Scientist: Which surface of the target does the binder cover?

Colleague: A mostly helical patch on a bacterial family 88 glycosyl hydrolase, where arginines lie among small and hydrophobic side chains.

Scientist: The target sequence is MIGALQMQAYRATGDEIYLTRAARTAAAYIERLQQPNGLFHHGPDAPFYWGRGNGWVAAGLAEIIDGLPEDNEYYDEVVRGYQRMMQALLEYQAEDGMWRQLIDYPDAWKETSGTAMFGYAMAAGINNGLLDEHLYGPAVEKAWTALQGYIEEDGRLSAVCVGTGQSLDENYYLERPTVTGDLHGQAPLLWFASELLSAD

The starting nanobody is QVQLAETGGGLVQPGGARTLSCAASESIFDDYWVGWYRQAPGKPRELVAEISSGGVLFYGDSLKGRFTISRDNAANTVNLQMNNLAPEDTALYYCNAWRDSGARLGDYWGQGTQVTVSS

Here is the predicted structure of the unmutated complex.
Amino acid sequence: MIGALQMQAYRATGDEIYLTRAARTAAAYIERLQQPNGLFHHGPDAPFYWGRGNGWVAAGLAEIIDGLPEDNEYYDEVVRGYQRMMQALLEYQAEDGMWRQLIDYPDAWKETSGTAMFGYAMAAGINNGLLDEHLYGPAVEKAWTALQGYIEEDGRLSAVCVGTGQSLDENYYLERPTVTGDLHGQAPLLWFASELLSAD
Amino acid sequence: QVQLAETGGGLVQPGGARTLSCAASESIFDDYWVGWYRQAPGKPRELVAEISSGGVLFYGDSLKGRFTISRDNAANTVNLQMNNLAPEDTALYYCNAWRDSGARLGDYWGQGTQVTVSS
């Protein structure tokens, strides 16, 4: 989750350097990694739109914007980059409400940690007045509903990608195993649920 | 244990130029944001210039054009070229390197080098 530690340091200390570092982190990601379609490469040497990698960016941007004053010098750039990403995610959402392991690969398997983070980021944007609820609300609802089918009776989330490095080979990403109950999925599921509850 | 050492400070006349250099004790530039901050007496610390771990450049308000940050990976240094110096540029200039990605935080500061602009 990009910039989250800097935002937490700001909240704990009140030192403006951490707020500024969070904002510049978001700006640097947008300038370096955001592509014309609005999605982010996993890295400079990994030109793939990996689901959880983009999830970290989506959730991080939402967190940073929530704490960033509107008169901050980076506010407009960060909000624009966030909104471009959310529009791309809307276009790439599967019919069942999920997002894929490689977001732009129609035949890639559906991955739950990225789906949860995208749902969280969209819900946060609706709650902060940055996204049109009429346009994005249905996408958030579909994602939440779809995720329910992946929650085991004991609360563990299935279909979470294992820890993943960077690669130039698309099959590396496509063939990654899944884990049930991994923290990379459990935490975003809770963020998403919490954001939905805080809507009222 | 990253250690940062600044050089190049001193007294300069208005309109003058100066280059500050920061040497790091370890090769840090792959993962670190590196840059320069300054603090004038009675004022808060402020950003002068910074290079992200990915190579994106940031400058303090109104300093772009007069000040230029660069890094020299072979020398393991970060340099700040300051031109057209004015009395309001008088400050203690600090080198900083920080990281918040991966498993460990890093936030390292040099001891600072004084730049004094006076006629």

Colleague: Numbering runs sequentially along each chain, without an antibody scheme. Every structure here is computed, and every verdict on binding comes from a prediction of the interface, not a measurement.

Scientist: Take the binder's Trp33Asp + Gly54Tyr. Trp33, in CDR1, rests on the target's Arg24, Thr25 and Ala28, while Gly54, in CDR2, grazes its Arg32. True or false: this variant is predicted to outperform the starting design.

Colleague: False, it falls far behind, with no reliable pose. Losing the aromatic cover or crowding the glycine site could each be responsible.

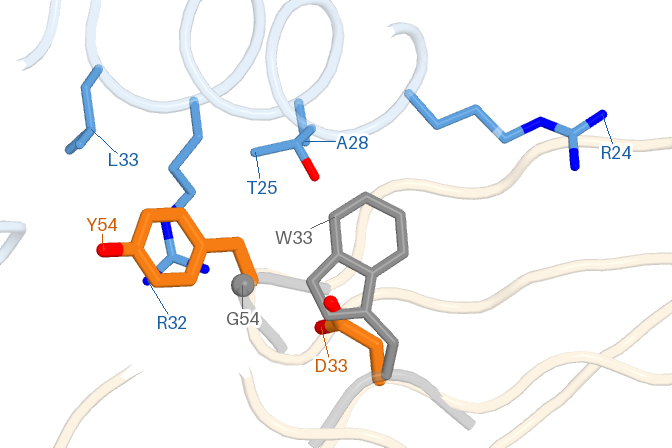
Trp33Asp + Gly54Tyr overlaid on the earlier pose near target Arg24, Thr25, Ala28 and Arg32, with old side chains gray, new ones orange and target residues blue. The close-ups each come from a single predicted structure, whose polar contacts are dashed; the text goes by what most predictions agree on, which may be fewer bonds.

Scientist: Is binding predicted to be better with Leu57Lys + Arg104Glu? Neither Leu57 in CDR2 nor Arg104 in CDR3 touches the target consistently.

Colleague: Yes, better, and this becomes the running best. Lys57 still has no steady partner, Glu104 skims target Leu5, and the binder's Asp100 loses its hydrogen bond to target Gln6. These contacts don't explain the gain.

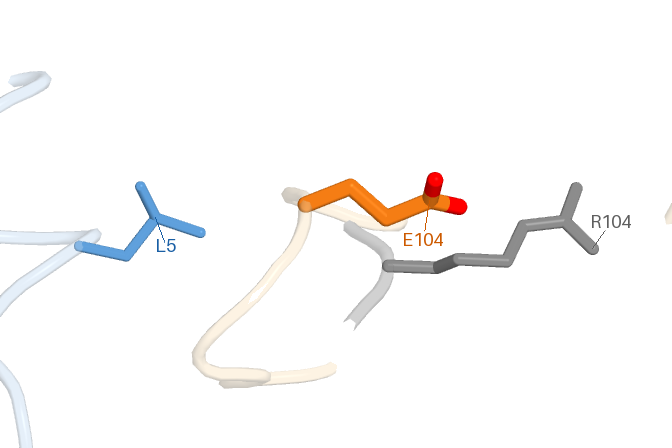
Arg104Glu beside target Leu5, with the old binder overlaid on the new pose.

Scientist: Would Trp33Phe be worth keeping? It changes the ring lying over target Arg24, Thr25 and Ala28.

Colleague: Yes, predicted binding improves, so it carries forward. Phe33 packs against Arg24, and the binder's Tyr37 leaves target Ile17. Contacts are fewer, but a compact ring may settle more easily against the arginine.

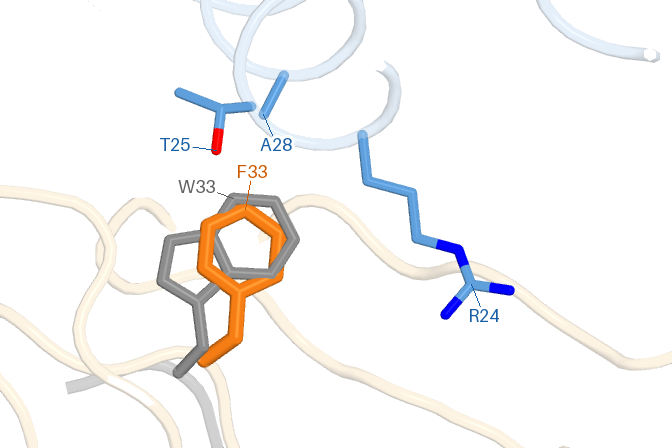
Trp33Phe with target Arg24, Thr25 and Ala28.

Scientist: How would Ala103Ser change engagement? That CDR3 alanine just brushes target Leu5.

Colleague: Predicted engagement is essentially unchanged, so the running best stands. Serine brushes Leu5 too, and its hydroxyl apparently adds little.

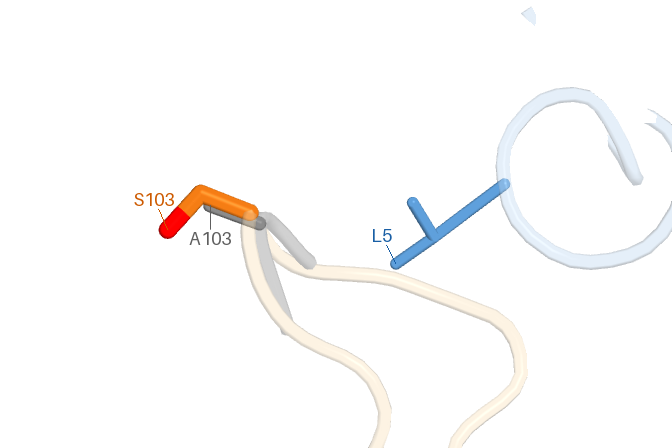
Ala103Ser beside target Leu5.

Scientist: Val56, in CDR2, sits against target Ala28 and Glu31. True or false: Val56Ala is expected to beat the running best.

Colleague: False, it underperforms. Alanine keeps Ala28 but loses Glu31, probably because a lone methyl cannot span both.

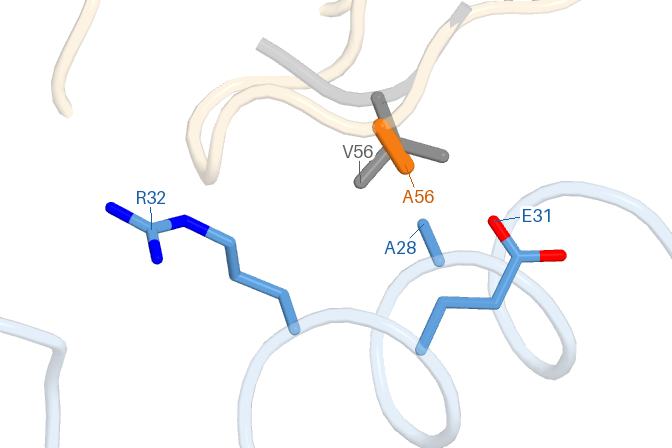
Val56Ala with target Ala28, Glu31 and Arg32.

Scientist: Does the modelled binder do better with Val56Trp + Gly102Phe? Besides that valine, this replaces a CDR3 glycine that grazes target Leu5.

Colleague: No, worse. The new tryptophan contacts target Ala28, Tyr29, Arg32 and Leu33, and Phe102 reaches a separate patch including Leu183 and Trp191. But the binder's Phe33 loses target Arg24, and its Phe58 loses Ala27 and Tyr74. The added bulk may dislodge existing packing.

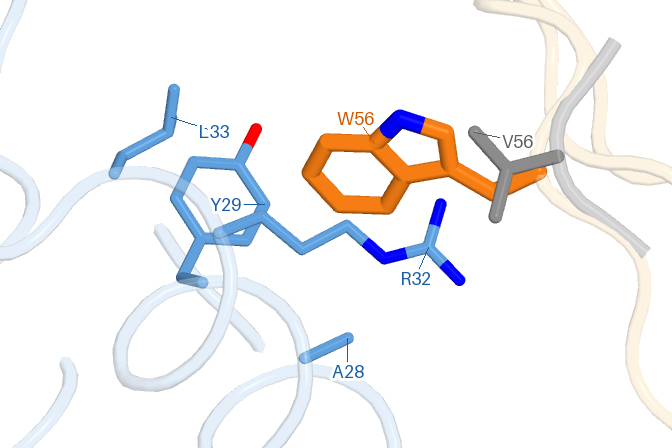
Val56Trp near target Ala28, Tyr29, Arg32 and Leu33, with the old binder overlaid on the new pose.

Scientist: Would Gly54Asp + Leu105Phe be worth adopting? Gly54 skims target Arg32, and Leu105, in CDR3, nestles against Leu5, Gln6 and Tyr18.

Colleague: No, predicted binding declines sharply, and no dependable pose emerges. Aspartate might restrict the loop, or phenylalanine overfill the leucine's site.

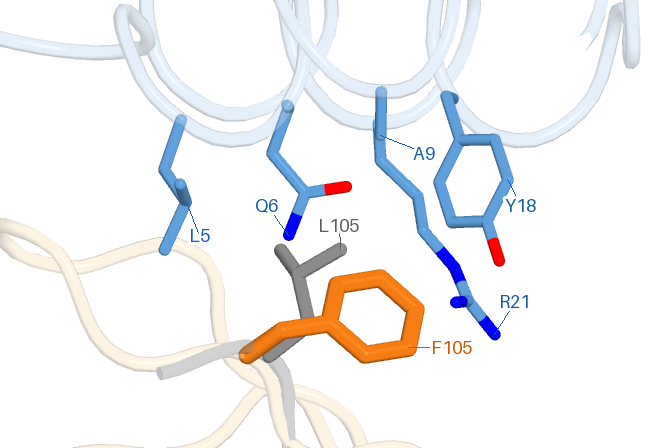
Leu105Phe overlaid on the earlier pose near target Leu5, Gln6, Tyr18 and Arg21.

Scientist: What would Ser52Ile + Asp107Leu do to engagement? Ser52, in CDR2, lightly touches target Ala28, and Asp107, in CDR3, forms a salt bridge with Arg21.

Colleague: It greatly weakens predicted engagement, leaving no convincing pose. Leucine cannot pair with arginine's charge, though the bulkier isoleucine could also contribute.

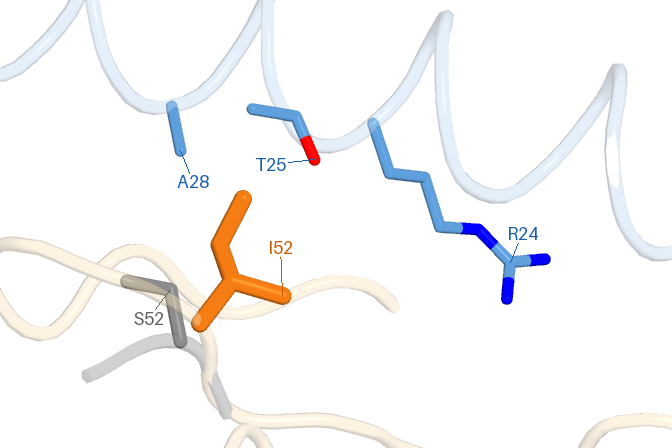
Ser52Ile overlaid on the earlier pose near target Arg24, Thr25 and Ala28.

Scientist: Val56Phe + Leu105Phe changes the contacts with target Ala28 and Glu31 and with Leu5, Gln6 and Tyr18. True or false: it outperforms the running best in prediction.

Colleague: False, by a wide margin. Phe56 shifts to target Arg32 and Leu33, and Phe105 lies against Ala9 and Tyr18. The binder's Phe33 and Phe58 again lose contacts, suggesting that one or both new rings displace it.

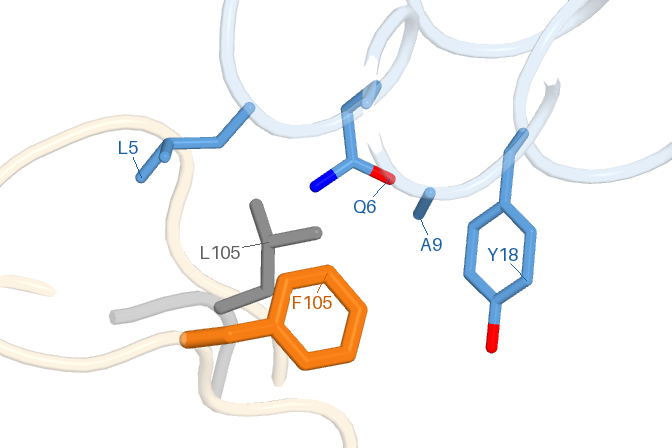
Leu105Phe near target Leu5, Gln6, Ala9 and Tyr18, with the old binder overlaid on the new pose.

Scientist: Trp98, in CDR3, lies against target Gln6 and Arg21. Is predicted binding better with Trp98Asp?

Colleague: No, far worse, and the binder can't be placed reliably. Aspartate offers a complementary charge, but this spot seems to need a broad surface against the arginine.

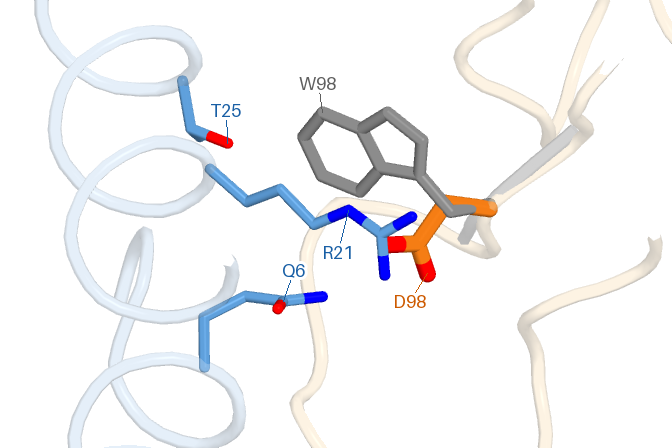
Trp98Asp overlaid on the earlier pose near target Gln6, Arg21 and Thr25.

Scientist: Would Ser53Ala + Asn96Ser be worth keeping? Ser53, in CDR2, grazes target Arg32, and Asn96, in CDR3, hydrogen-bonds to Arg21.

Colleague: No, modelled binding drops steeply, with no trustworthy pose. Serine may be too short to reach Arg21, although the two substitutions can't be separated.

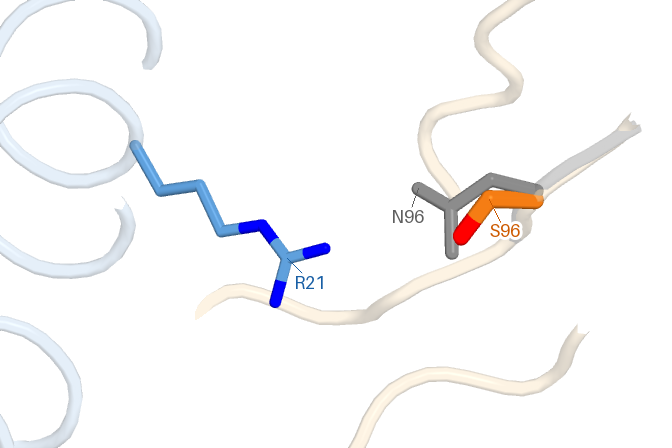
Asn96Ser overlaid on the earlier pose beside target Arg21.

Scientist: How would Phe58Leu affect engagement? This CDR2 ring covers target Arg24, Ala27, Ala28 and Tyr74.

Colleague: It weakens predicted engagement. Leucine keeps only Arg24 and Ala28, while the binder's Phe33 slides from Arg24 to Thr25 and its Val56 loses Glu31. New hydrogen bonds to target Arg21 and Tyr29 apparently don't compensate.

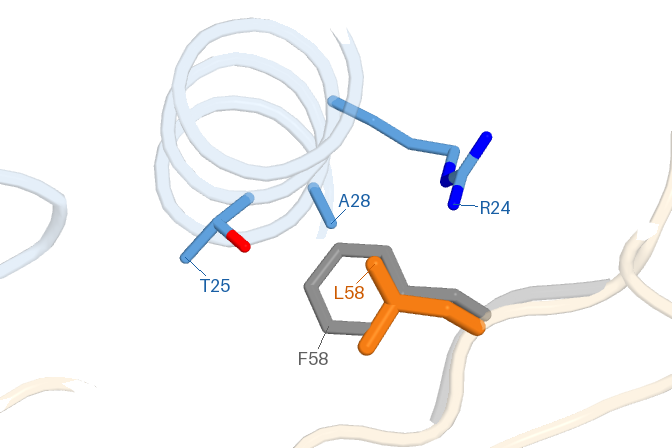
Phe58Leu near target Arg24, Thr25 and Ala28, with the old binder overlaid on the new pose.

Scientist: True or false: Phe58Ile, replacing that same ring, is predicted to beat the running best.

Colleague: False, they roughly tie, and phenylalanine stays. Isoleucine gives much the same contacts as leucine, and the binder's Glu50 also loses a salt bridge to target Arg24. The ring seems dispensable, but the contacts don't explain why isoleucine fares better than leucine.

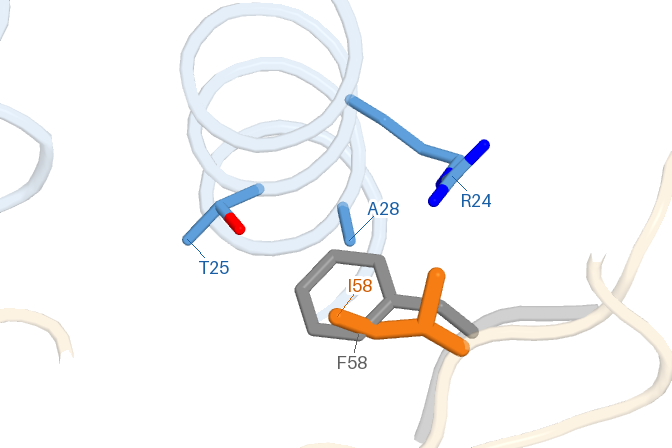
Phe58Ile near target Arg24, Thr25 and Ala28, with the old binder overlaid on the new pose.

Scientist: Is binding expected to be better with Asp107Tyr, at the salt bridge to target Arg21?

Colleague: No, much worse. The binder takes a different pose, with Tyr107 just reaching target Gly165 and Gln166. Both variants lacking this aspartate do badly, suggesting that its charge anchors the binder.

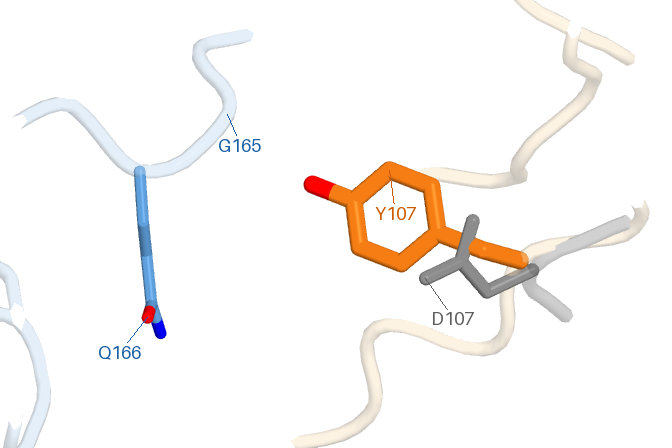
Asp107Tyr near target Gly165 and Gln166, with the old binder overlaid on the new pose.

Scientist: Would Asn96Trp be worth adopting, in place of the amide that hydrogen-bonds to target Arg21?

Colleague: No, predicted binding falls heavily, and no clear pose remains. Tryptophan lacks the amide oxygen and probably crowds the site.

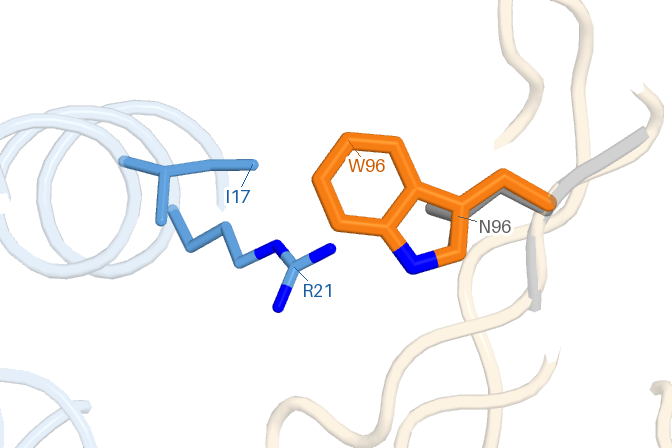
Asn96Trp overlaid on the earlier pose near target Ile17 and Arg21.

Scientist: How would Arg99Tyr + Ala103Ser change engagement? Arg99, in CDR3, makes a backbone hydrogen bond with target Gln6, and Ala103 brushes Leu5.

Colleague: It strengthens predicted engagement, giving a new running best. Tyr99 only grazes Gln6, Ser103 still brushes Leu5, and the binder's Trp98 leaves Gln6. Ala103Ser alone was neutral, which points to Arg99Tyr, though the contacts offer no explanation.

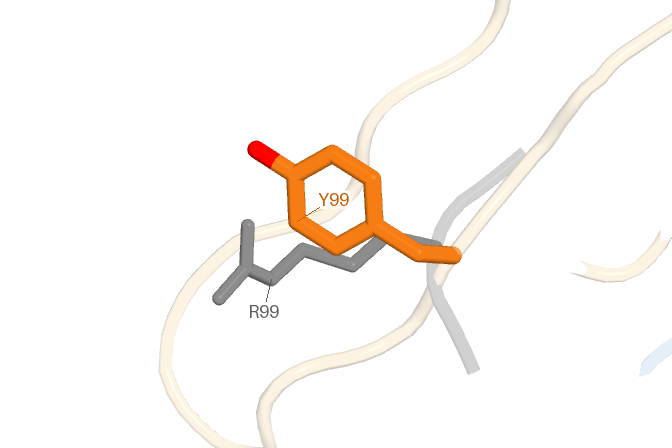
Arg99Tyr, with no target residue close enough to be drawn.

Scientist: Leu105 packs against target Leu5, Gln6 and Tyr18. True or false: Leu105Ser is expected to outperform the running best.

Colleague: False, it does far worse. Serine hardly reaches Leu5 and Gln6 and loses Tyr18. The binder's Trp98 and Asp100 gain contacts nearby, but these seem unable to replace the hydrophobic filling.

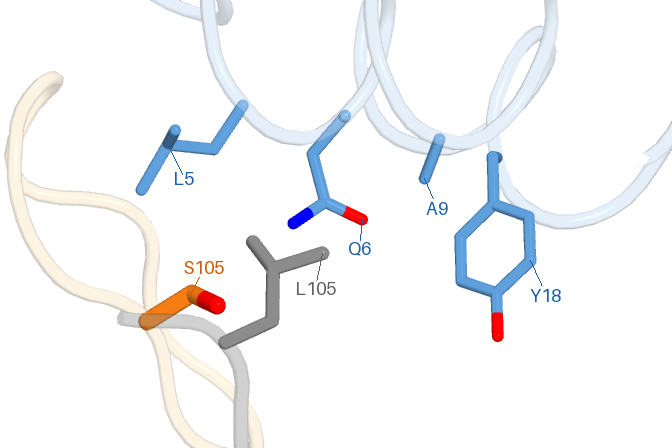
Leu105Ser with target Leu5, Gln6, Ala9 and Tyr18.

Scientist: Is predicted binding better with Phe33Leu + Gly102Asn? Phe33 now rests on target Arg24 and Ala28, and Gly102 skims Leu5.

Colleague: No, far worse, without a credible pose. Leucine gives up the flat aromatic face, and asparagine may constrain CDR3. Either could matter.

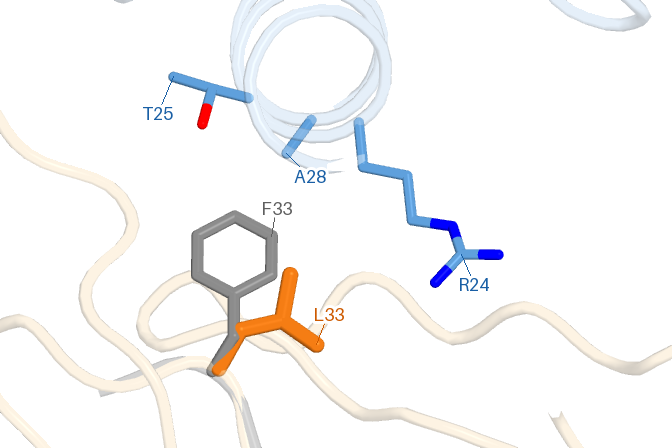
Phe33Leu overlaid on the earlier pose near target Arg24, Thr25 and Ala28.

Scientist: Which design comes out best overall?

Colleague: The one with Trp33Phe + Leu57Lys + Arg99Tyr + Ala103Ser + Arg104Glu. It is predicted to bind far better than the start, with a confidently modelled interface. Its sequence is QVQLAETGGGLVQPGGARTLSCAASESIFDDYFVGWYRQAPGKPRELVAEISSGGVKFYGDSLKGRFTISRDNAANTVNLQMNNLAPEDTALYYCNAWYDSGSELGDYWGQGTQVTVSS

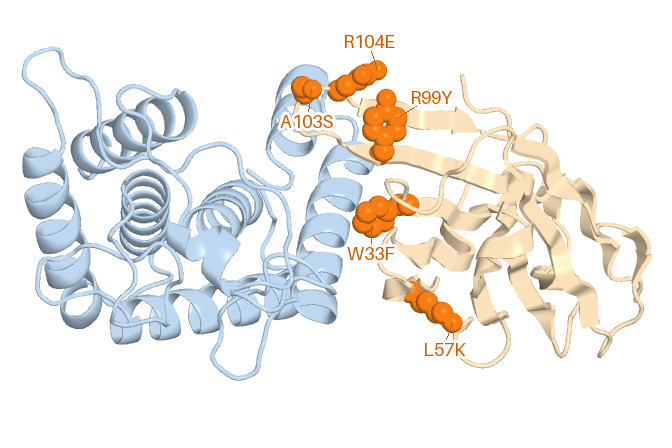
The final complex, with the target pale blue, the binder pale orange and side chains that differ from the start as orange spheres.

Scientist: So what does this target want from a binder?

Colleague: The predictions favor building around two target arginines. Arg21 takes a charge from the binder's Asp107, a hydrogen bond from Asn96 and a broad ring from Trp98. Arg24 takes packing from Phe33, Leu47 and Phe58, a salt bridge from Glu50 and a hydrogen bond from Tyr37.

They also favor moderately sized hydrophobic side chains: phenylalanine over tryptophan at binder position 33, valine at 56 against target Ala28 and Glu31, phenylalanine or isoleucine at 58, and leucine at 105 against target Leu5, Gln6 and Tyr18. Positions with little direct contact are worth exploring, as Tyr99 and the Lys57 and Glu104 pair suggest.

They disfavor replacing Arg21's partners or shrinking Val56 or Leu105. Large rings at those two sites and replacements for Gly54 or Gly102 also look risky, though that evidence comes only from paired substitutions.